# Minibinder variants against an HTH merR-type domain-containing protein

Target, an HTH merR-type domain-containing protein: MNISQFSKKHGVSPDTLRFYEELKILVPDRLKNGYRNYQAHHEQQIKSIIALKSIGFSLIEIKHILELSQQPASENCNILSNQLIDEKQALIHQQIQLLEYGKNTLDHLKQYIKENSFIENQHNIEEMIENLYQLSKQAKAQ

Starting binder: SEELLKELYEYIDDYLDALDDYFDFLADGYFKGDPDDTEEEKLQKDANRRDQLFDNAIDAAFDLLYFFAYEMPQ

Structure prediction before any mutation:
């Protein structure tokens, strides 16, 4: 499958695919004429990349996961995999909290505007600020 | 006042824009870095961009809540 066909099939731009090749994240085979040839194992790799990126993994984390999946099972591979999972679980938790604060903020702003009740609800807003501060502190500790 | 409502809407727009930027990056974004960067530097800069976009969303949410709690009641 050439780069244009692979791009259309999986919804990944050719520039992104060239970037993945440059960084050795996903490297297609080359035909004698120099054209890229994507095969079945490349389709497995791109599906993994798309899935992991969609839940917040970075390309460096994805590259490490893909490299570990190509090695025989070992205690070091298991430890590194568990460390990556734990780090990402913390990030996903922060994303959920951020989305909840965004939703709650908009709902509260609508209510406070309707009722002109900013002072009466200051304790709720201060609690949201404190929770957001804790989330920001976790992100900076990375 | 009308000026405070305008500022509130600007804070809301900034927050929504920061969320869109973050989730657009997750969907199909990448950060190429500089042409002279090594492979490892490009990978790290891409990871840093993801983290920066997330931090921008948190900062915008904090600014919005702070404005609403402490500046708007005045």
């Amino acid at each position: 499958m050439n780069i244009s066909q692979f791009s259309k099939k999986h919804g990944v731009s050719p520039d992104t695919l060239r970037f993945y090749e440059e960084l050795k994240i996903l490297v297609p085979d080359r035909l004698k004429n120099g054209y890229r040839n994507y095969q079945a194992h490349h389709e497995q790799q791109i599906k993994s990349i798309i899935a992991l990126k969609s839940i917040g993994f970075s390309l460096i984390e994805i590259k490490h996961i893909l490299e570990l999946s190509q090695q025989p099972a070992s205690e070091n591979c298991n430890i590194l995999s568990n460390q990556l999972i734990d780090e990402k679980q913390a990030l996903i938790h922060q994303q959920i909290q951020l989305l909840e604060y965004g939703k709650n903020t908009l709902d509260h702003l609508k209510q406070y505007i309707k009722e002109n009740s900013f002072i009466e609800n200051q304790h709720n807003i201060e609690e949201m600020i404190e929770n957001l501060y804790q989330l920001s502190k976790q992100a900076k500790a990375q | 006042s009308e000026e405070l409502l305008k500022e509130l809407y600007e804070y809301i727009d900034d927050y929504l824009d920061a969320l869109d930027d973050y989730f657009d990056f997750l969907a199909d974004g990448y950060f190429k870095g500089d042409p002279d960067d090594t492979e490892e530097e490009k990978l790290q800069k891409d990871a840093n961009r993801r983290d920066q976009l997330f931090d921008n969303a948190i900062d915008a949410a904090f600014d919005l809540l702070y404005f609403f709690a402490y500046e708007m009641p005045q």

All structures, and all verdicts on whether a mutation strengthens, weakens or preserves binding, are computed rather than measured.

## 1. Phe68 to Val

Changing Phe68 to Val in the binder's second helix is predicted to leave binding about the same. Valine loses the ring's contact with target Tyr112 but still meets Leu109, Phe118 and Ile125, suggesting that this hydrophobic patch does not require an aromatic partner. The starting design remains the parent, the design on which the next mutation is made.

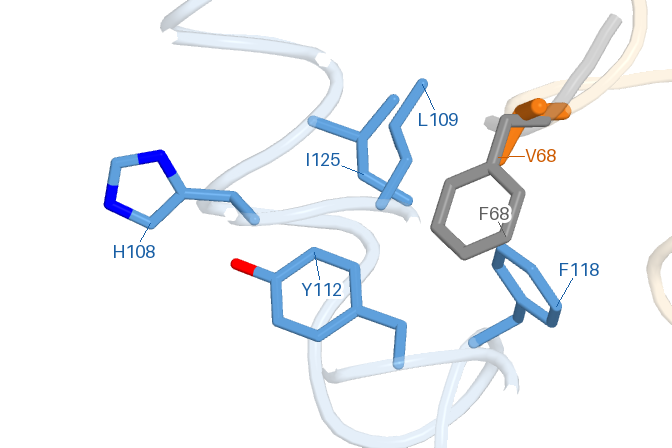
Phe68 to Val, with the old side chain gray, the new one orange, and target residues including Leu109, Tyr112, Phe118 and Ile125 blue. The close-ups each come from a single predicted structure, whose polar contacts are dashed; the text counts only contacts that most of the models share.

## 2. Tyr66 to Ile

Tyr66 to Ile, also in helix 2, is computed to be neutral. Either side chain only grazes target Ile129, so there seems little to gain or lose. The parent stays.

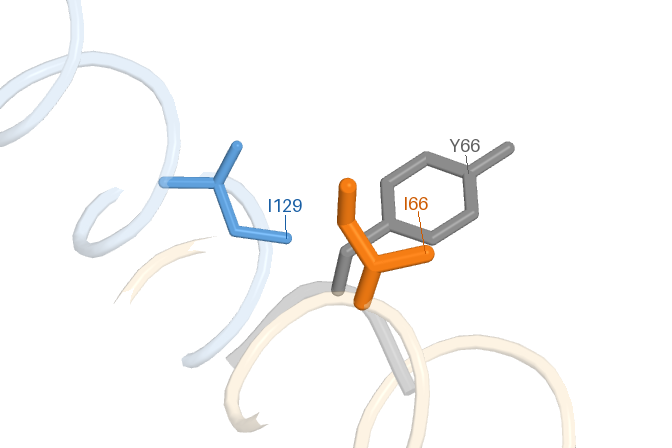
Tyr66 to Ile beside target Ile129.

## 3. Tyr15 to Met and Phe25 to Glu

Together, the helix 1 mutations Tyr15 to Met and Phe25 to Glu are predicted to impair binding. In the parent, Tyr15 lies against target Gly102, where the absence of a side chain can make room for a ring, and the Phe25 backbone hydrogen-bonds to target Lys53. The variant cannot be placed reliably on the target, and neither mutation can be blamed alone. Both are dropped.

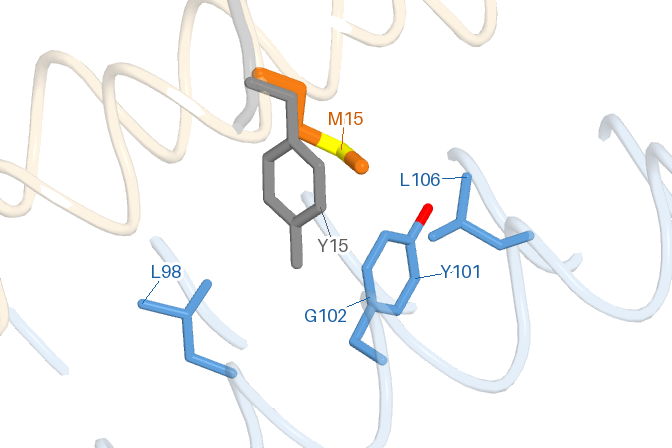
Tyr15 to Met near target Leu98, Tyr101, Gly102 and Leu106.

## 4. Ala57 to Met

Predicted binding holds steady with Ala57 to Met in helix 2. Alanine has no consistent partner, whereas the longer methionine reaches target Leu99. That extra hydrophobic contact apparently adds little, and the parent keeps alanine.

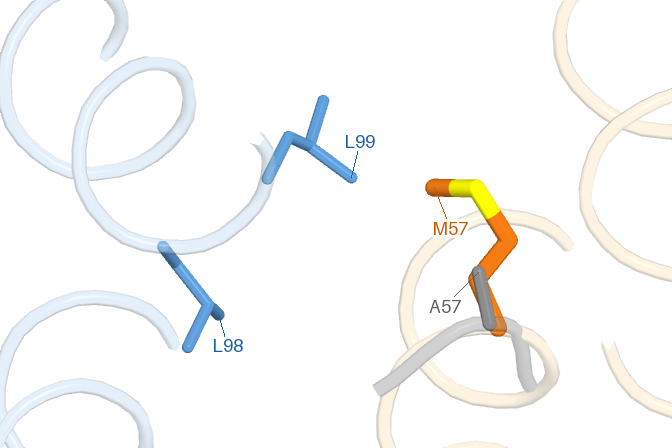
Ala57 to Met with target Leu98 and Leu99.

## 5. Arg50 to Gln

Arg50 to Gln, in helix 2, is predicted to improve binding. Arginine forms a salt bridge with target Glu61 but also brings its positive charge close to target Lys88. Neutral glutamine gives up both, keeps the packing against target Ser58 and the hydrogen bond to the Gly56 backbone, and adds one to the Phe57 backbone. Relief of repulsion and a better fit to the target loop may outweigh the lost salt bridge.

Elsewhere, binder Asp28 gains a hydrogen bond to target Ser13, and binder Tyr66 settles against target Ile129. This variant becomes the parent.

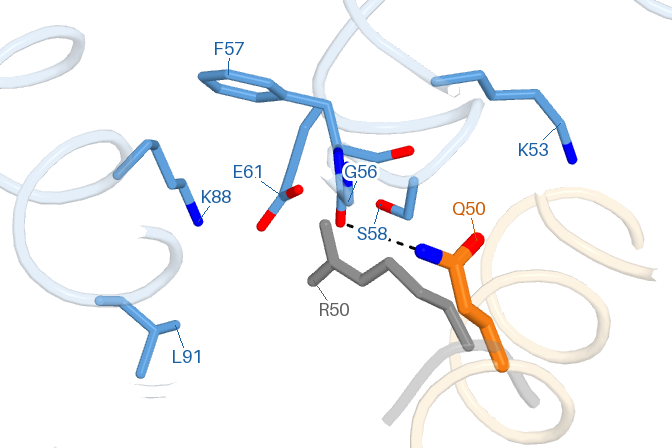
Arg50 to Gln among target Gly56, Phe57, Ser58, Glu61 and Lys88.

## 6. Phe25 to Arg and Ala69 to Lys

Pairing Phe25 to Arg in helix 1 with Ala69 to Lys in helix 2 is computed to be unfavorable. Arg25 retains the backbone hydrogen bond to target Lys53 but puts a like charge beside it. Lys69 trades alanine's contact with target Ile125 for Ile129 and a salt bridge to Glu126, while binder Asp28 loses its backbone hydrogen bond to target Thr16. Repulsion at Lys53 is a plausible cause, though this step does not isolate it. Neither mutation is kept.

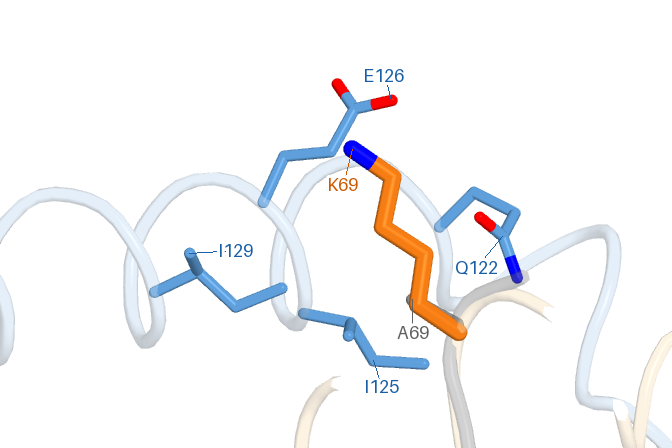
Ala69 to Lys near target Gln122, Ile125, Glu126 and Ile129.

## 7. Asp46 to Tyr

Asp46 to Tyr, in helix 2, is predicted to diminish binding sharply. The short aspartate rests against target Leu59, whereas the tyrosine variant yields no trustworthy bound structure. A bulky ring may simply not fit here, and Asp46 stays.

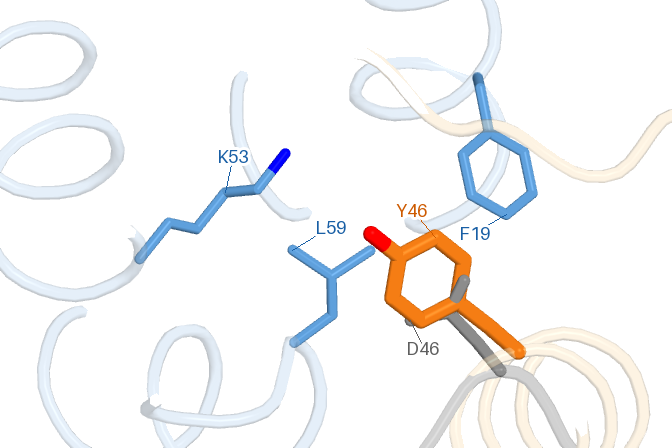
Asp46 to Tyr with target Phe19, Lys53 and Leu59.

## 8. Ala61 to Leu

The helix 2 mutation Ala61 to Leu is predicted to boost binding. Alanine hardly reaches target Leu132, while leucine fits against Gly102, Thr105 and Leu132. It probably fills an underpacked space with nonpolar surface, enough to offset the lost contact between binder Ile12 and target Leu106. Leu61 joins Gln50 in the parent.

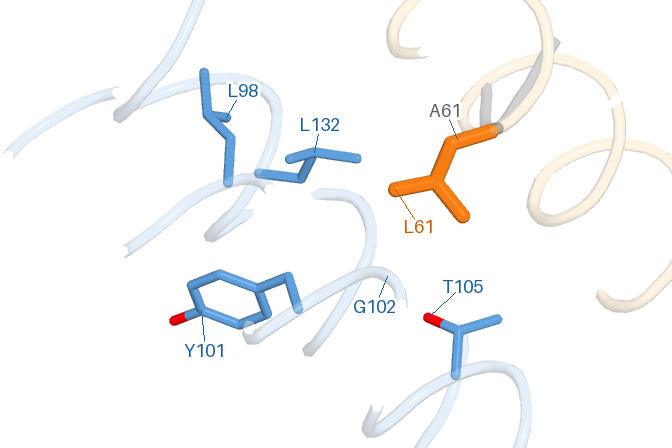
Ala61 to Leu among target Gly102, Thr105 and Leu132.

## 9. Gly29 to Ile

Gly29 to Ile, in the loop between the binder's helices, is computed to be strongly unfavorable. The glycine backbone hydrogen-bonds to target Lys53, and with isoleucine no dependable placement emerges. A branched side chain could crowd the target or prevent a backbone shape that glycine adopts easily. The parent is unchanged.

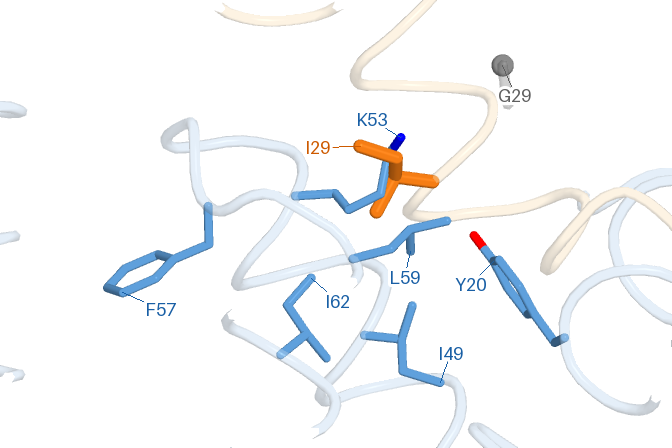
Gly29 to Ile, overlaid on the parent's pose, near target Tyr20, Ile49, Lys53 and Phe57.

## 10. Asp46 to Glu

Lengthening Asp46 to Glu is predicted to impair binding. Glutamate still touches target Leu59 and adds a hydrogen bond to its backbone, a contact with target Phe19 and a salt bridge to target Lys53. These gains do not explain the result. Since both larger replacements fare worse, limited room is a reasonable guess. Aspartate is retained.

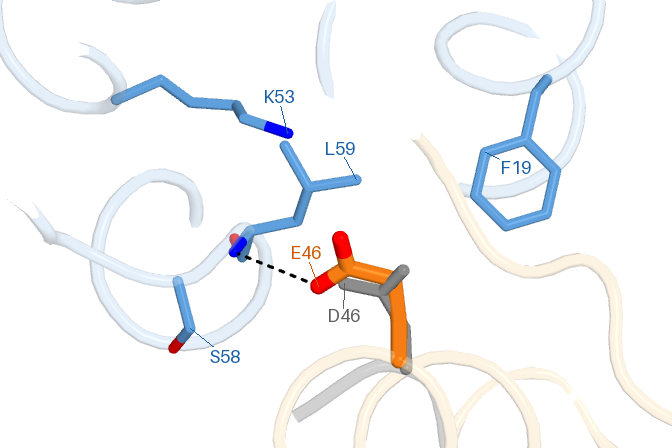
Asp46 to Glu with target Phe19, Lys53, Ser58 and Leu59.

## 11. Glu39 to Asp and Phe68 to Ala

Glu39 to Asp and Phe68 to Ala, at opposite ends of helix 2, are computed to be favorable together. Asp39 keeps the contact with target Leu23 and the salt bridge to Lys24 but loses the one to Lys63. Ala68 leaves target Leu109 and Tyr112 while staying against Phe118 and Ile125.

Binder Pro73 now meets target Phe118 and Ile119, so removing the ring may let the binder's tail approach. Neither mutation is tested alone, so the credit cannot be divided. Both enter the parent.

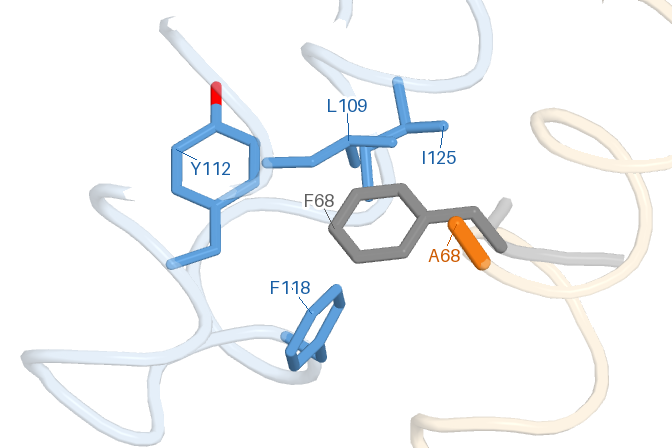
Phe68 to Ala near target Leu109, Tyr112, Phe118 and Ile125.

## 12. Tyr30 to His and Asp39 to Pro

Combining Tyr30 to His in the loop with Asp39 to Pro makes little difference to predicted binding. Histidine keeps tyrosine's packing against target Asp15, Thr16 and Phe19 and hydrogen-bonds to the first two, while binder Lys32 gains a salt bridge to Asp15. Pro39 loses the salt bridge to target Lys24 and only brushes Leu23, and binder Gln50 loses its bond to the target Phe57 backbone. The pair is not carried forward.

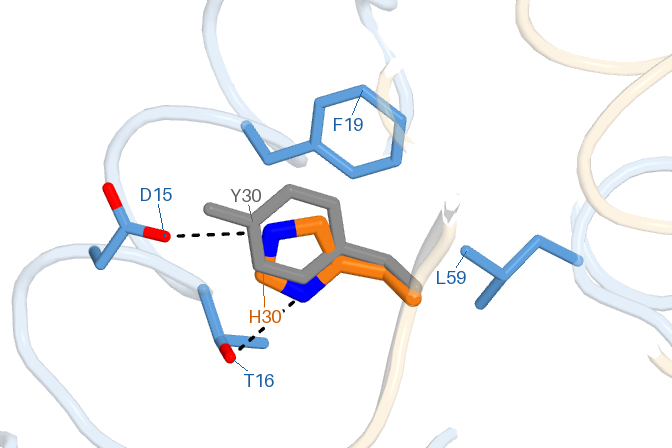
Tyr30 to His with target Asp15, Thr16 and Phe19.

## 13. Tyr30 to His

On its own, Tyr30 to His is also computed to be neutral. The same hydrogen bonds to target Asp15 and Thr16 appear, as does the salt bridge from binder Lys32, perhaps merely replacing interactions with water. Comparison with step 12 suggests that proline is tolerated at binder position 39 and that the salt bridge there contributes little. The parent keeps Tyr30.

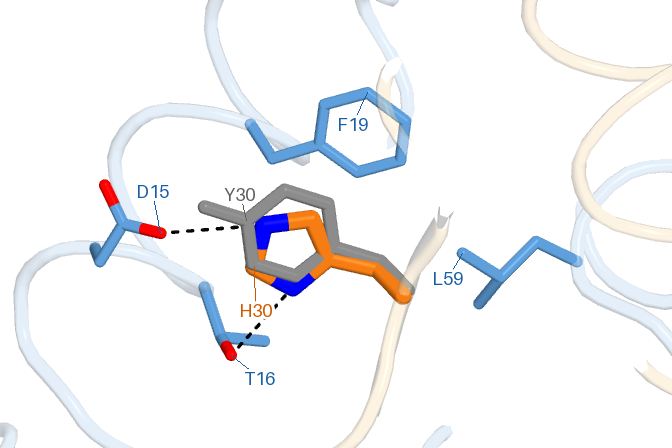
Tyr30 to His beside target Asp15, Thr16, Phe19 and Leu59.

## 14. Tyr66 to Ile

Made on the current parent, Tyr66 to Ile is again predicted to preserve binding. Tyrosine now rests against target Ile129, which isoleucine scarcely reaches, so that contact appears dispensable. The mutation is not adopted.

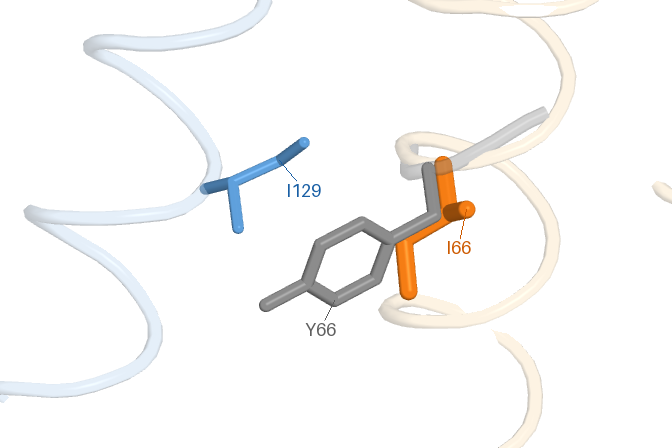
Tyr66 to Ile next to target Ile129.

## 15. Asp28 to Leu and Phe54 to Tyr

Asp28 to Leu in the loop, with Phe54 to Tyr in helix 2, is predicted to diminish binding. Leucine keeps the contact with target Val12 and adds Ile50, but the hydrogen bonds from Asp28 to target Ser13 and Thr16 disappear. Tyr54 holds target Leu98 while losing Gln95 and Leu99. Binder Tyr30 also leaves target Asp15, and binder Gln50 loses its bond to the target Phe57 backbone. Lost polar anchoring, poorer ring packing or both could be responsible. The parent stands.

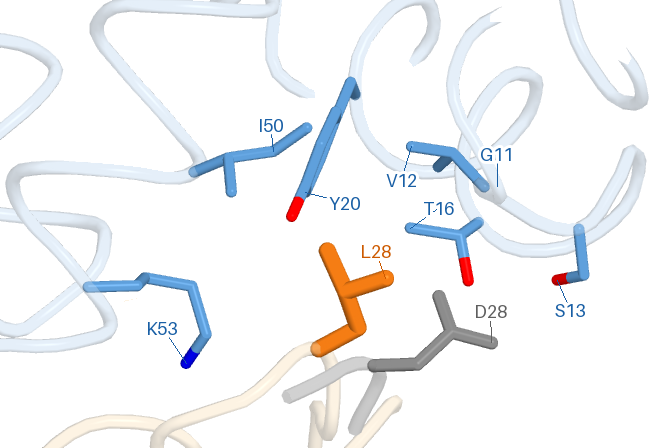
Asp28 to Leu among target Val12, Ser13, Thr16 and Ile50.

## 16. Ala69 to Tyr

Computed binding is essentially unchanged by Ala69 to Tyr. The backbone hydrogen bond to target Gln122 and the contact with Ile125 persist, and the ring spreads onto Gln122, Glu126 and Ile129. However, binder Ala68 loses target Phe118, and binder Tyr70 loses its hydrogen bond and packing with Glu126. The gains and losses may cancel, and Ala69 stays.

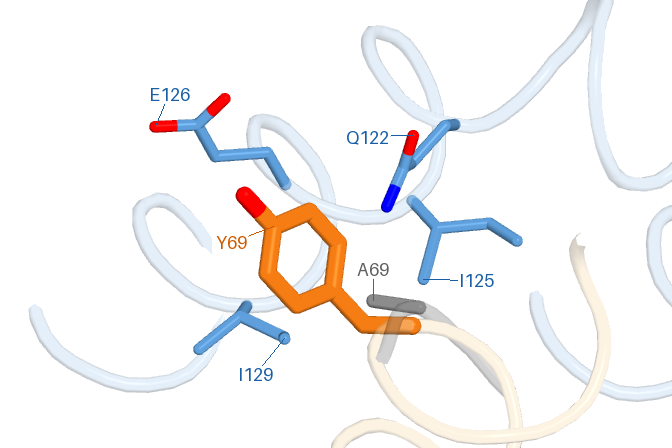
Ala69 to Tyr with target Gln122, Ile125, Glu126 and Ile129.

## What the predictions favor

The best design in the series carries Glu39 to Asp, Arg50 to Gln, Ala61 to Leu and Phe68 to Ala. It is predicted to bind far better than the start, and its interface is modelled with confidence.

Final binder: SEELLKELYEYIDDYLDALDDYFDFLADGYFKGDPDDTDEEKLQKDANRQDQLFDNAIDALFDLLYFAAYEMPQ

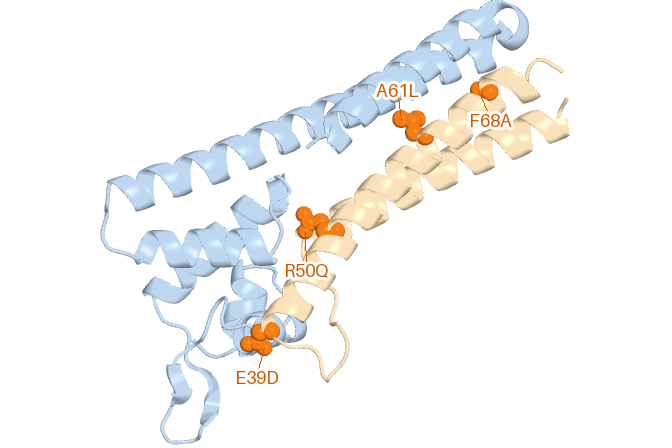
The final complex, with the target pale blue, the binder pale orange and the side chains that differ from the start as orange spheres.

Along the target's helical surface from Leu98 to Tyr133, the predictions favor hydrophobic binder side chains. Leu61 has the clearest support, with Tyr15, Phe54, Ile58, Phe62, Leu64 and Leu65 also packing in the model. Position 68 can be small, and extra bulk at 57 or 69 brings no predicted benefit.

At the target's Gly56 to Ser58 loop, the predictions favor a neutral hydrogen-bonding glutamine at binder position 50, with a short aspartate at 46 and glycine at 29 nearby. Binder Asp28 appears to anchor the binder's loop to target Ser13 and Thr16, although it is only tested in a pair. Binder positions 30, 39 and 66 tolerate the alternatives tried.

The predictions argue against enlarging binder residues 29 and 46 and, more tentatively, against placing positive charge near target Lys53 or Lys88. Added contacts alone are a poor guide to predicted binding against this target.